Client: The target is a type II toxin-antitoxin system RelE/ParE family toxin from Bacteroidales, possibly a single domain of it: MAMQIKWSKRAIHTLDKVLAFGMELFGAHHSILFYNKIKAYEPLLASNPYMGKIEPLLINRKGHEYRSLVIHEHFKLIYYIDLSQNILYIVDLWDTRREPSRLIVTTQK

The starting binder is a nanobody: QLQLVESGGGLVQAGGSMRLSCAASRNVLFYVVGWHRQAPGKQRELVAKIEMDFTDYADSVKGRFTISRDNTKNTVYLQMNSLKVEDTAVYYCAARMLMATEYYWGQGTQVTVSS

Backbone model:
Amino acid sequence: MAMQIKWSKRAIHTLDKVLAFGMELFGAHHSILFYNKIKAYEPLLASNPYMGKIEPLLINRKGHEYRSLVIHEHFKLIYYIDLSQNILYIVDLWDTRREPSRLIVTTQK
Amino acid sequence: QLQLVESGGGLVQAGGSMRLSCAASRNVLFYVVGWHRQAPGKQRELVAKIEMDFTDYADSVKGRFTISRDNTKNTVYLQMNSLKVEDTAVYYCAARMLMATEYYWGQGTQVTVSS
Repeated sequence: MAMQIKWSKRAIHTLDKVLAFGMELFGAHHSILFYNKIKAYEPLLASNPYMGKIEPLLINRKGHEYRSLVIHEHFKLIYYIDLSQNILYIVDLWDTRREPSRLIVTTQK
Repeated sequence: QLQLVESGGGLVQAGGSMRLSCAASRNVLFYVVGWHRQAPGKQRELVAKIEMDFTDYADSVKGRFTISRDNTKNTVYLQMNSLKVEDTAVYYCAARMLMATEYYWGQGTQVTVSS
């Protein structure tokens, strides 16, 4: 049974920034393609919640087993699974070109 | 914060045409933007919405109304043709970011169709 996908407020905000930045630098077509790619990954992830690997930078994070899925050359989704509610929470859209230590800081909350 | 301002309403004879505009305070390409209407004594109803390249319409307006978007002006339009007296209502623009659940609402513009 496919899981329900929920996006955190932080993840939504990050997506908004990435789309706006891409539109400004590369035009609307670029950002539309990016959005459509993310949209295509949602049903795949909902049906295959373990397809992302355990995120090495967040292994010591208490409370949740964070996983990541590369969805673009420069971006990965950060998420965790709540089996009891059958919900997959997308908590960040991470730019893989940023320093790894910043992932630890941005996901603490 | 997204602000929405409707314009273009007014008085029109049945069979006529009118175009409503919803001016947004920022680009809304990645928002679901919809036109809703509320006739006197009735509940507010969705009339048309646009999400990316997809549009959807209430059955009562299909073939007569067209929603469109001009991203260079941050504006969403509702072209209303073959207007009927029953189209008389206050028309509201509403938008939410994709993936979000919270809507932003405009203040509305009155459309009155006389016979």

Where do they meet?

Consultant: On a mostly helical face of the toxin. Every structure and binding verdict here is predicted, and none is measured. Numbering runs sequentially along each chain, with no antibody scheme.

In the binder's CDR1 loop, Arg26 forms a salt bridge with target Asp16, and Phe30 rests against target Leu19, Met23, Ser31, Ile32 and Tyr35. Met52 in CDR2 meets target Ile32 and Tyr35. In CDR3, Met97, Leu98 and Met99 together cover target Trp7, Ile12, Leu15, Asp16 and Tyr35.

Client: Is the p.Met97Arg design a better binder than the start?

Consultant: Yes, it is predicted to be far better, and becomes the working design. Met97 lies against target Ile12 and Asp16, whereas arginine forms a salt bridge with Asp16, plausibly suiting that acid better. Binder Arg26 gives up its own bridge, and contact with target Ile32 passes from binder Leu29 and Phe30 to Asp53.

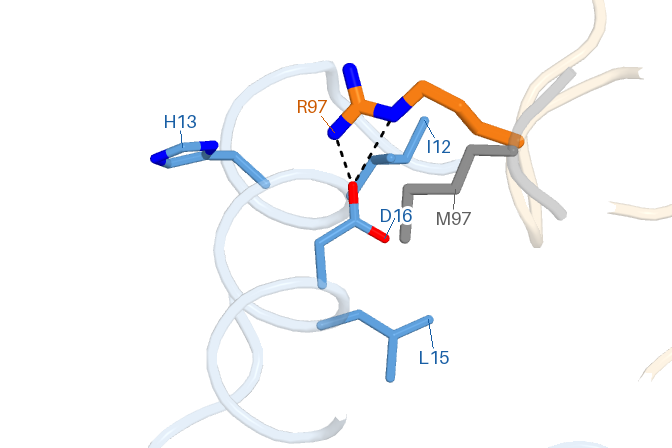
The p.Met97Arg edit, with the old side chain gray, the new one orange, and target residues including Ile12 and Asp16 blue. Dashes in these pictures mark polar contacts in a single prediction; the text follows the consensus of the predictions, so the two can differ.

Client: Does p.Met52Leu make a weaker or stronger partner?

Consultant: Much weaker, by prediction. Met52 sits against target Ile32 and Tyr35, but the leucine design has no reliable placement on the toxin, so there are no new contacts to interpret.

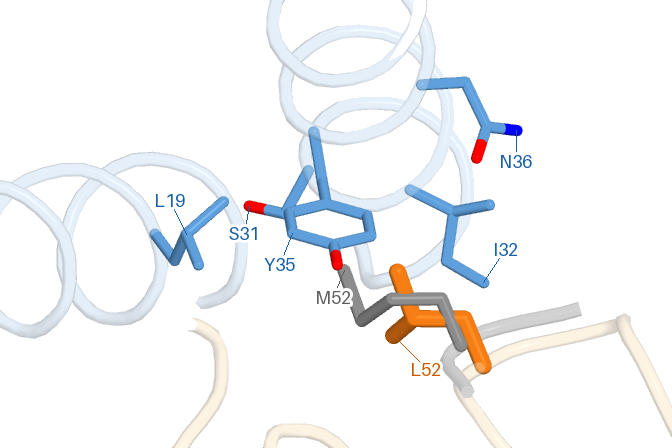
The p.Met52Leu edit beside target Ile32, Tyr35 and Asn36.

Client: True or false: with p.Arg97Tyr, the nanobody binds less well than the working design.

Consultant: True, predicted binding falls sharply. Tyrosine lacks the charge that pairs with target Asp16, and its ring may fit poorly there. That is only inference, since no dependable bound arrangement emerges.

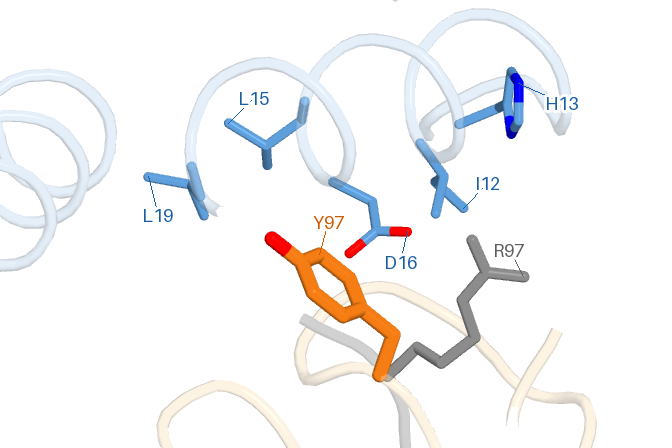
The p.Arg97Tyr edit near target Ile12, Asp16 and Leu19.

Client: Would p.Phe54Arg count as affinity maturation?

Consultant: Yes, computed affinity improves, so Arg54 joins Arg97 in the working design. In CDR2, Phe54 leans on target Asn36, which arginine only grazes. The contacts don't explain the gain, though a charged group may suit this peripheral spot better than a hydrophobic ring.

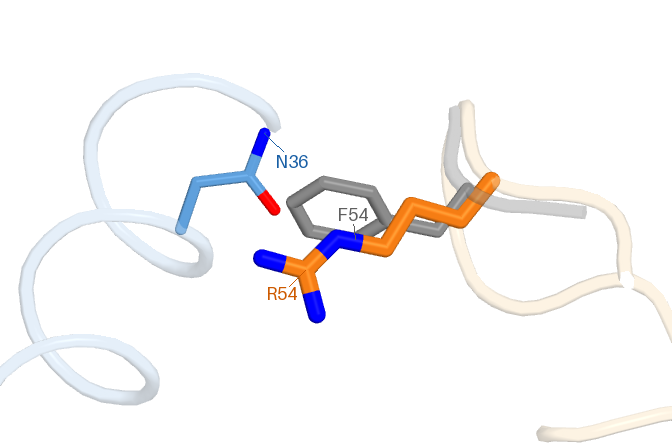
The p.Phe54Arg edit beside target Asn36.

Client: Rate p.Leu98Met as positive, negative or null for affinity.

Consultant: Negative, in the prediction. Both side chains touch target Tyr35, and binder Met52 adds contact with target Leu19. Leucine's branched shape may fit the tyrosine ring better than flexible methionine does.

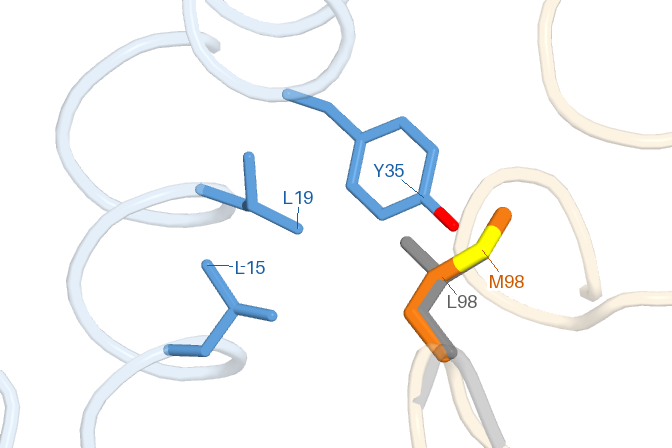
The p.Leu98Met edit with target Leu15, Leu19 and Tyr35.

Client: What happens to binding with p.Leu98Gln?

Consultant: It is expected to decrease greatly, so Leu98 stays. Glutamine keeps the contact with target Tyr35 and adds a hydrogen bond to it, but binder Glu51 loses its packing against that ring and its salt bridge to target Lys39. The new bond apparently cannot repay those losses and the removal of a hydrophobic side chain.

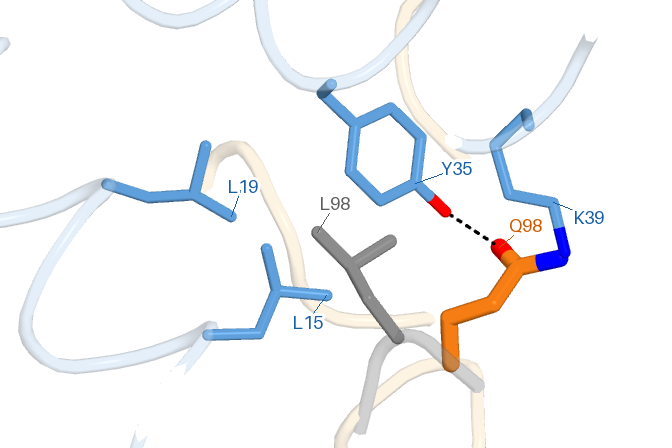
The p.Leu98Gln edit with target Tyr35 and Lys39.

Client: Is the p.Met99Phe design a better binder?

Consultant: No, the two are predicted to be on par, and Met99 remains. Methionine reaches target Trp7, Tyr35 and Glu42, and phenylalanine adds target Leu15, Ile38 and Lys39. Touching more residues does not automatically help.

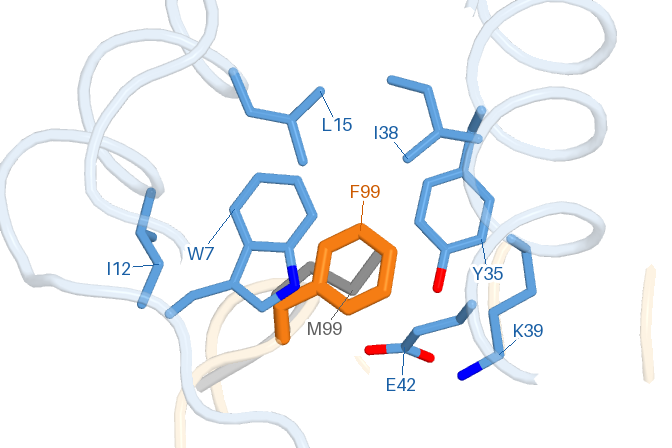
The p.Met99Phe edit among target Trp7, Leu15, Tyr35 and Ile38.

Client: Is p.Phe30Ile/p.Met52Ser a weaker or stronger partner?

Consultant: Far weaker, as modelled, with no trustworthy binding position. In the working design, Phe30 covers target Leu19, Ala20, Met23 and Ser31, while Met52 covers target Ile32 and Tyr35. Shrinking both probably strips away hydrophobic packing, but neither edit can be blamed individually.

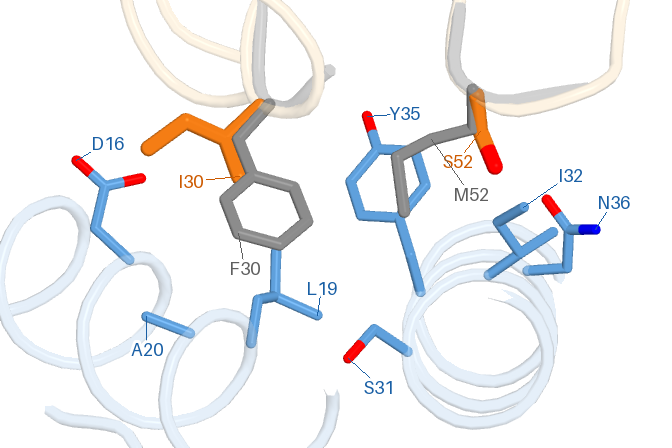
The p.Phe30Ile/p.Met52Ser design laid onto the working design's pose, near target Leu19, Ile32 and Tyr35.

Client: True or false: p.Phe30Met binds less well than the working design.

Consultant: True, by a wide predicted margin. Methionine keeps target Leu19, Ala20 and Met23 but trades Ser31 for Asp16, and binder Arg97 loses touch with target Ile12. Binder Leu29 and Met52 gain contacts without rescuing it, suggesting that this patch prefers a broad aromatic ring.

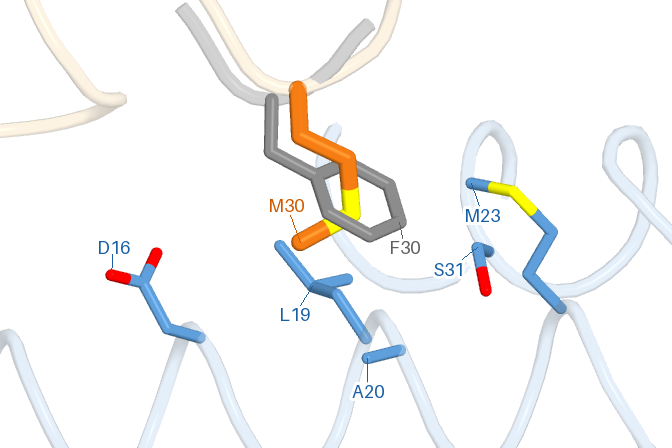
The p.Phe30Met edit with target Asp16, Leu19, Ala20 and Met23.

Client: With Arg54 now present, would p.Met52Leu mature affinity?

Consultant: No, it again erodes computed affinity severely. Leucine holds target Tyr35 but loses Ile32, and the salt bridge from binder Glu51 to target Lys39 disappears. Its shorter, branched chain may fit this spot less well than methionine.

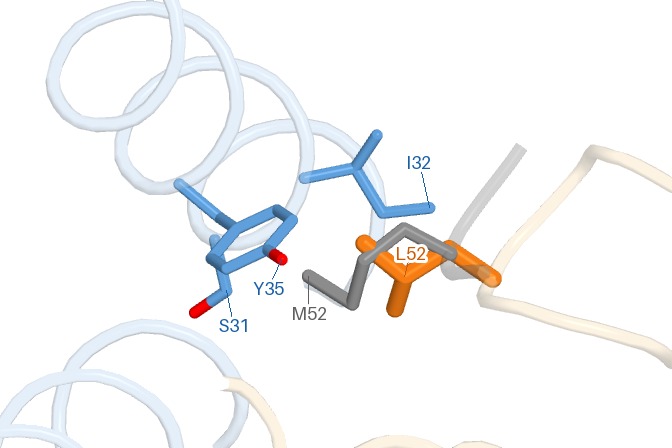
The p.Met52Leu edit beside target Ser31, Ile32 and Tyr35.

Client: How does p.Met52Ile rate: positive, negative or null?

Consultant: Strongly negative, the prediction says. Like methionine, isoleucine touches both target Ile32 and Tyr35, so reaching them is not enough. Neighboring binder Asp53 loses its contact with target Ile32 and its hydrogen bond to Asn36, hinting that branching disturbs the loop's fit.

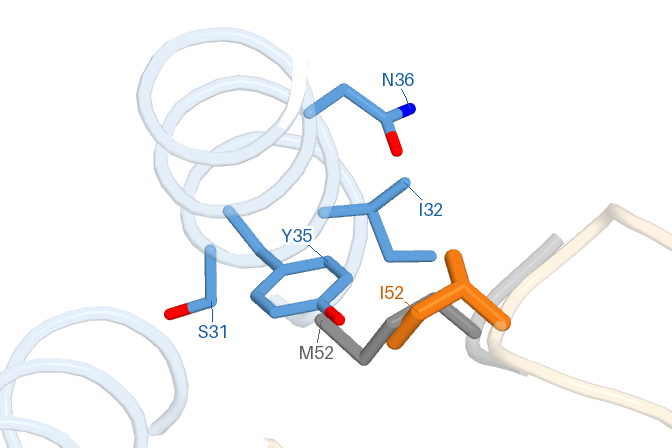
The p.Met52Ile edit beside target Ile32, Tyr35 and Asn36.

Client: What does p.Arg97Asn/p.Met99Trp do to binding?

Consultant: Predicted binding increases, and both edits enter the working design alongside Arg54. Asn97 keeps contact with target Ile12 but drops the Asp16 bridge. Trp99 retains target Trp7 and Tyr35, adds Ile12, Leu15, Leu19 and Ile38, and hydrogen-bonds to Glu42.

The nanobody also repositions, and its Arg26 pairs with target Asp16 again. Tryptophan's large ring and NH group plausibly suit a hydrophobic pocket edged by an acid, but the credit belongs to the edits jointly.

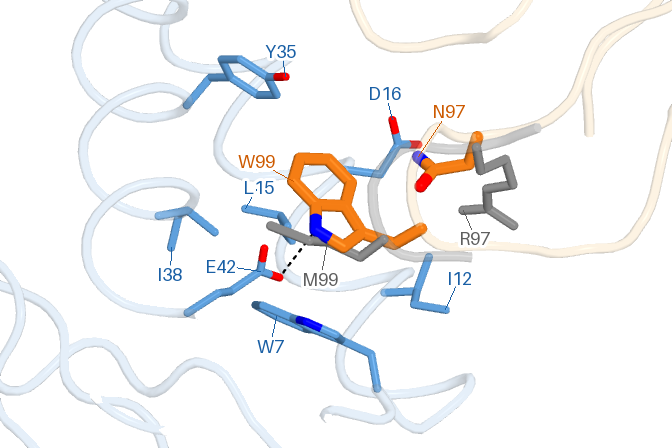
The p.Arg97Asn/p.Met99Trp edits among target Trp7, Ile12, Asp16, Tyr35 and Glu42.

Client: Is p.Trp99Phe/p.Tyr103Leu a better binder than that?

Consultant: No, it is predicted to be much poorer. Phenylalanine gains target Lys39 but loses Ile12, Leu19 and the hydrogen bond to Glu42. Binder position 103 makes no consistent target contact with either side chain, yet it could support CDR3, so either edit may contribute.

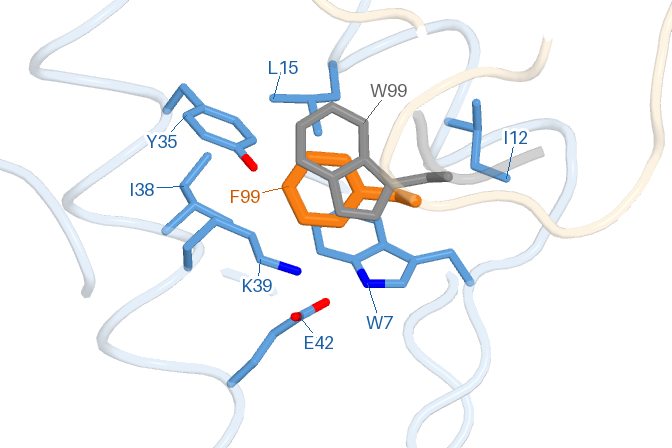
The p.Trp99Phe edit among target Trp7, Ile12, Tyr35 and Glu42.

Client: Weaker or stronger with p.Phe30Gln/p.Trp99Phe?

Consultant: Weaker, it appears from the prediction. The binder shifts, and its Gln30 hydrogen-bonds to the side chain and backbone of target Asp16. It touches target Leu19 and Ala20 but abandons Met23, Ser31, Ile32 and Tyr35. Binder Tyr31 loses its bond to target Asp16, and Phe99 again lacks tryptophan's reach and hydrogen bond. The edits' effects cannot be separated.

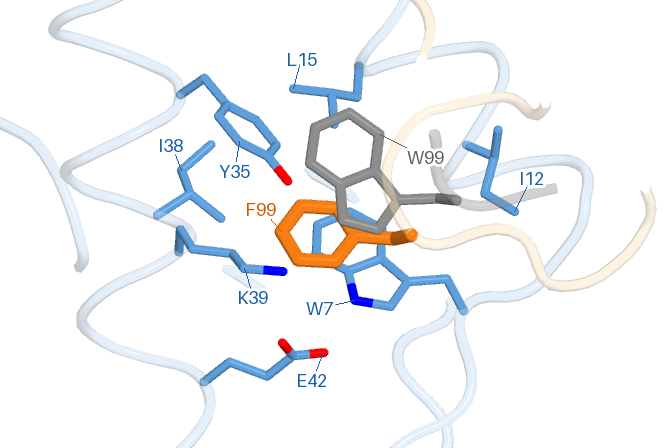
The p.Trp99Phe edit with target Leu15, Ile38, Lys39 and Glu42.

Client: True or false: p.Met52Tyr leaves the nanobody binding less well.

Consultant: True, far less well as computed. Met52 now touches only target Tyr35, and tyrosine adds Ile32, so the contacts don't account for the drop. A rigid ring may be awkward where a slender, flexible chain fits.

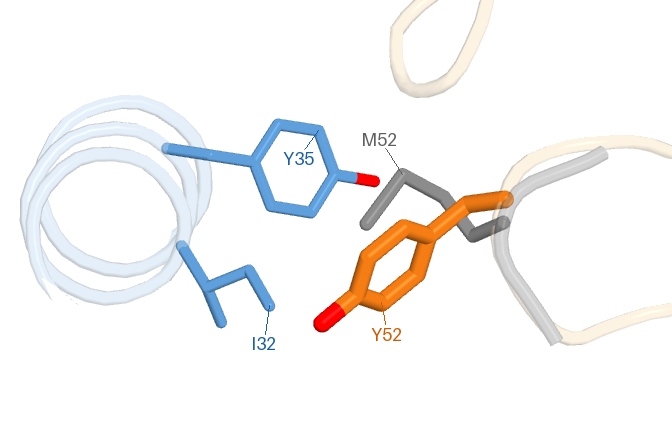
The p.Met52Tyr edit beside target Ile32 and Tyr35.

Client: Would p.Arg26Asn be an affinity-maturing edit?

Consultant: No, it lowers predicted affinity. Arg26 forms a salt bridge with target Asp16, while the shorter, neutral asparagine finds no lasting contact. Losing that charge pair is the likely cost.

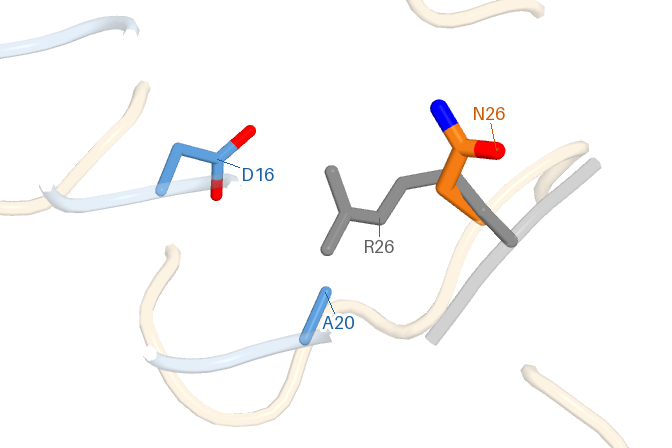
The p.Arg26Asn edit near target Asp16 and Ala20.

Client: Rate p.Arg26Glu as positive, negative or null.

Consultant: Very negative for predicted affinity, so Arg26 stays. No credible complex emerges. Glutamate would replace the bridge to target Asp16 with a like charge, making repulsion a reasonable guess.

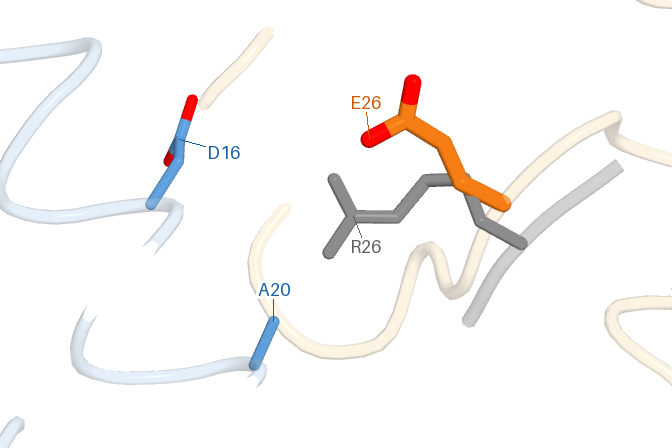
The p.Arg26Glu edit near target Asp16 and Ala20.

Client: Which design ranks highest overall?

Consultant: The one carrying p.Phe54Arg/p.Met97Asn/p.Met99Trp relative to the start. It is predicted to bind far better than the starting nanobody, with moderate confidence in its interface. Its sequence is: QLQLVESGGGLVQAGGSMRLSCAASRNVLFYVVGWHRQAPGKQRELVAKIEMDRTDYADSVKGRFTISRDNTKNTVYLQMNSLKVEDTAVYYCAARNLWATEYYWGQGTQVTVSS

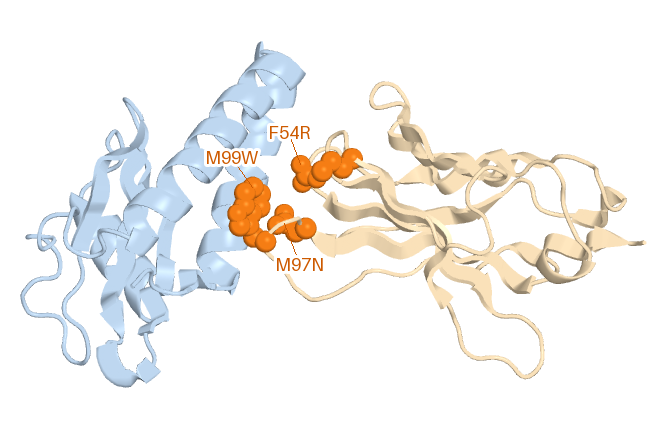
The whole final complex, with the target pale blue, the binder pale orange and side chains that differ from the start as orange spheres.

Client: What does this target want from a binder?

Consultant: The predictions favor well-fitted hydrophobic packing across the target's helices, plus a positive partner for its Asp16. Binder Arg97 supplies that charge in some designs, and Arg26 does so in the best one.

On the binder, they favor aromatic Phe30 over target Leu19 and Met23, with unbranched Met52 and branched Leu98 against target Tyr35. Trp99, paired with small, polar Asn97, fills the pocket by target Trp7 and bonds to target Glu42. At the rim, binder position 54 does better with arginine than phenylalanine.

They argue against removing or reversing the charge at binder position 26, replacing the ring at 30, branched or aromatic residues at 52, tyrosine at 97, and methionine or glutamine at 98. Shape appears to matter more than simply adding contacts or hydrogen bonds.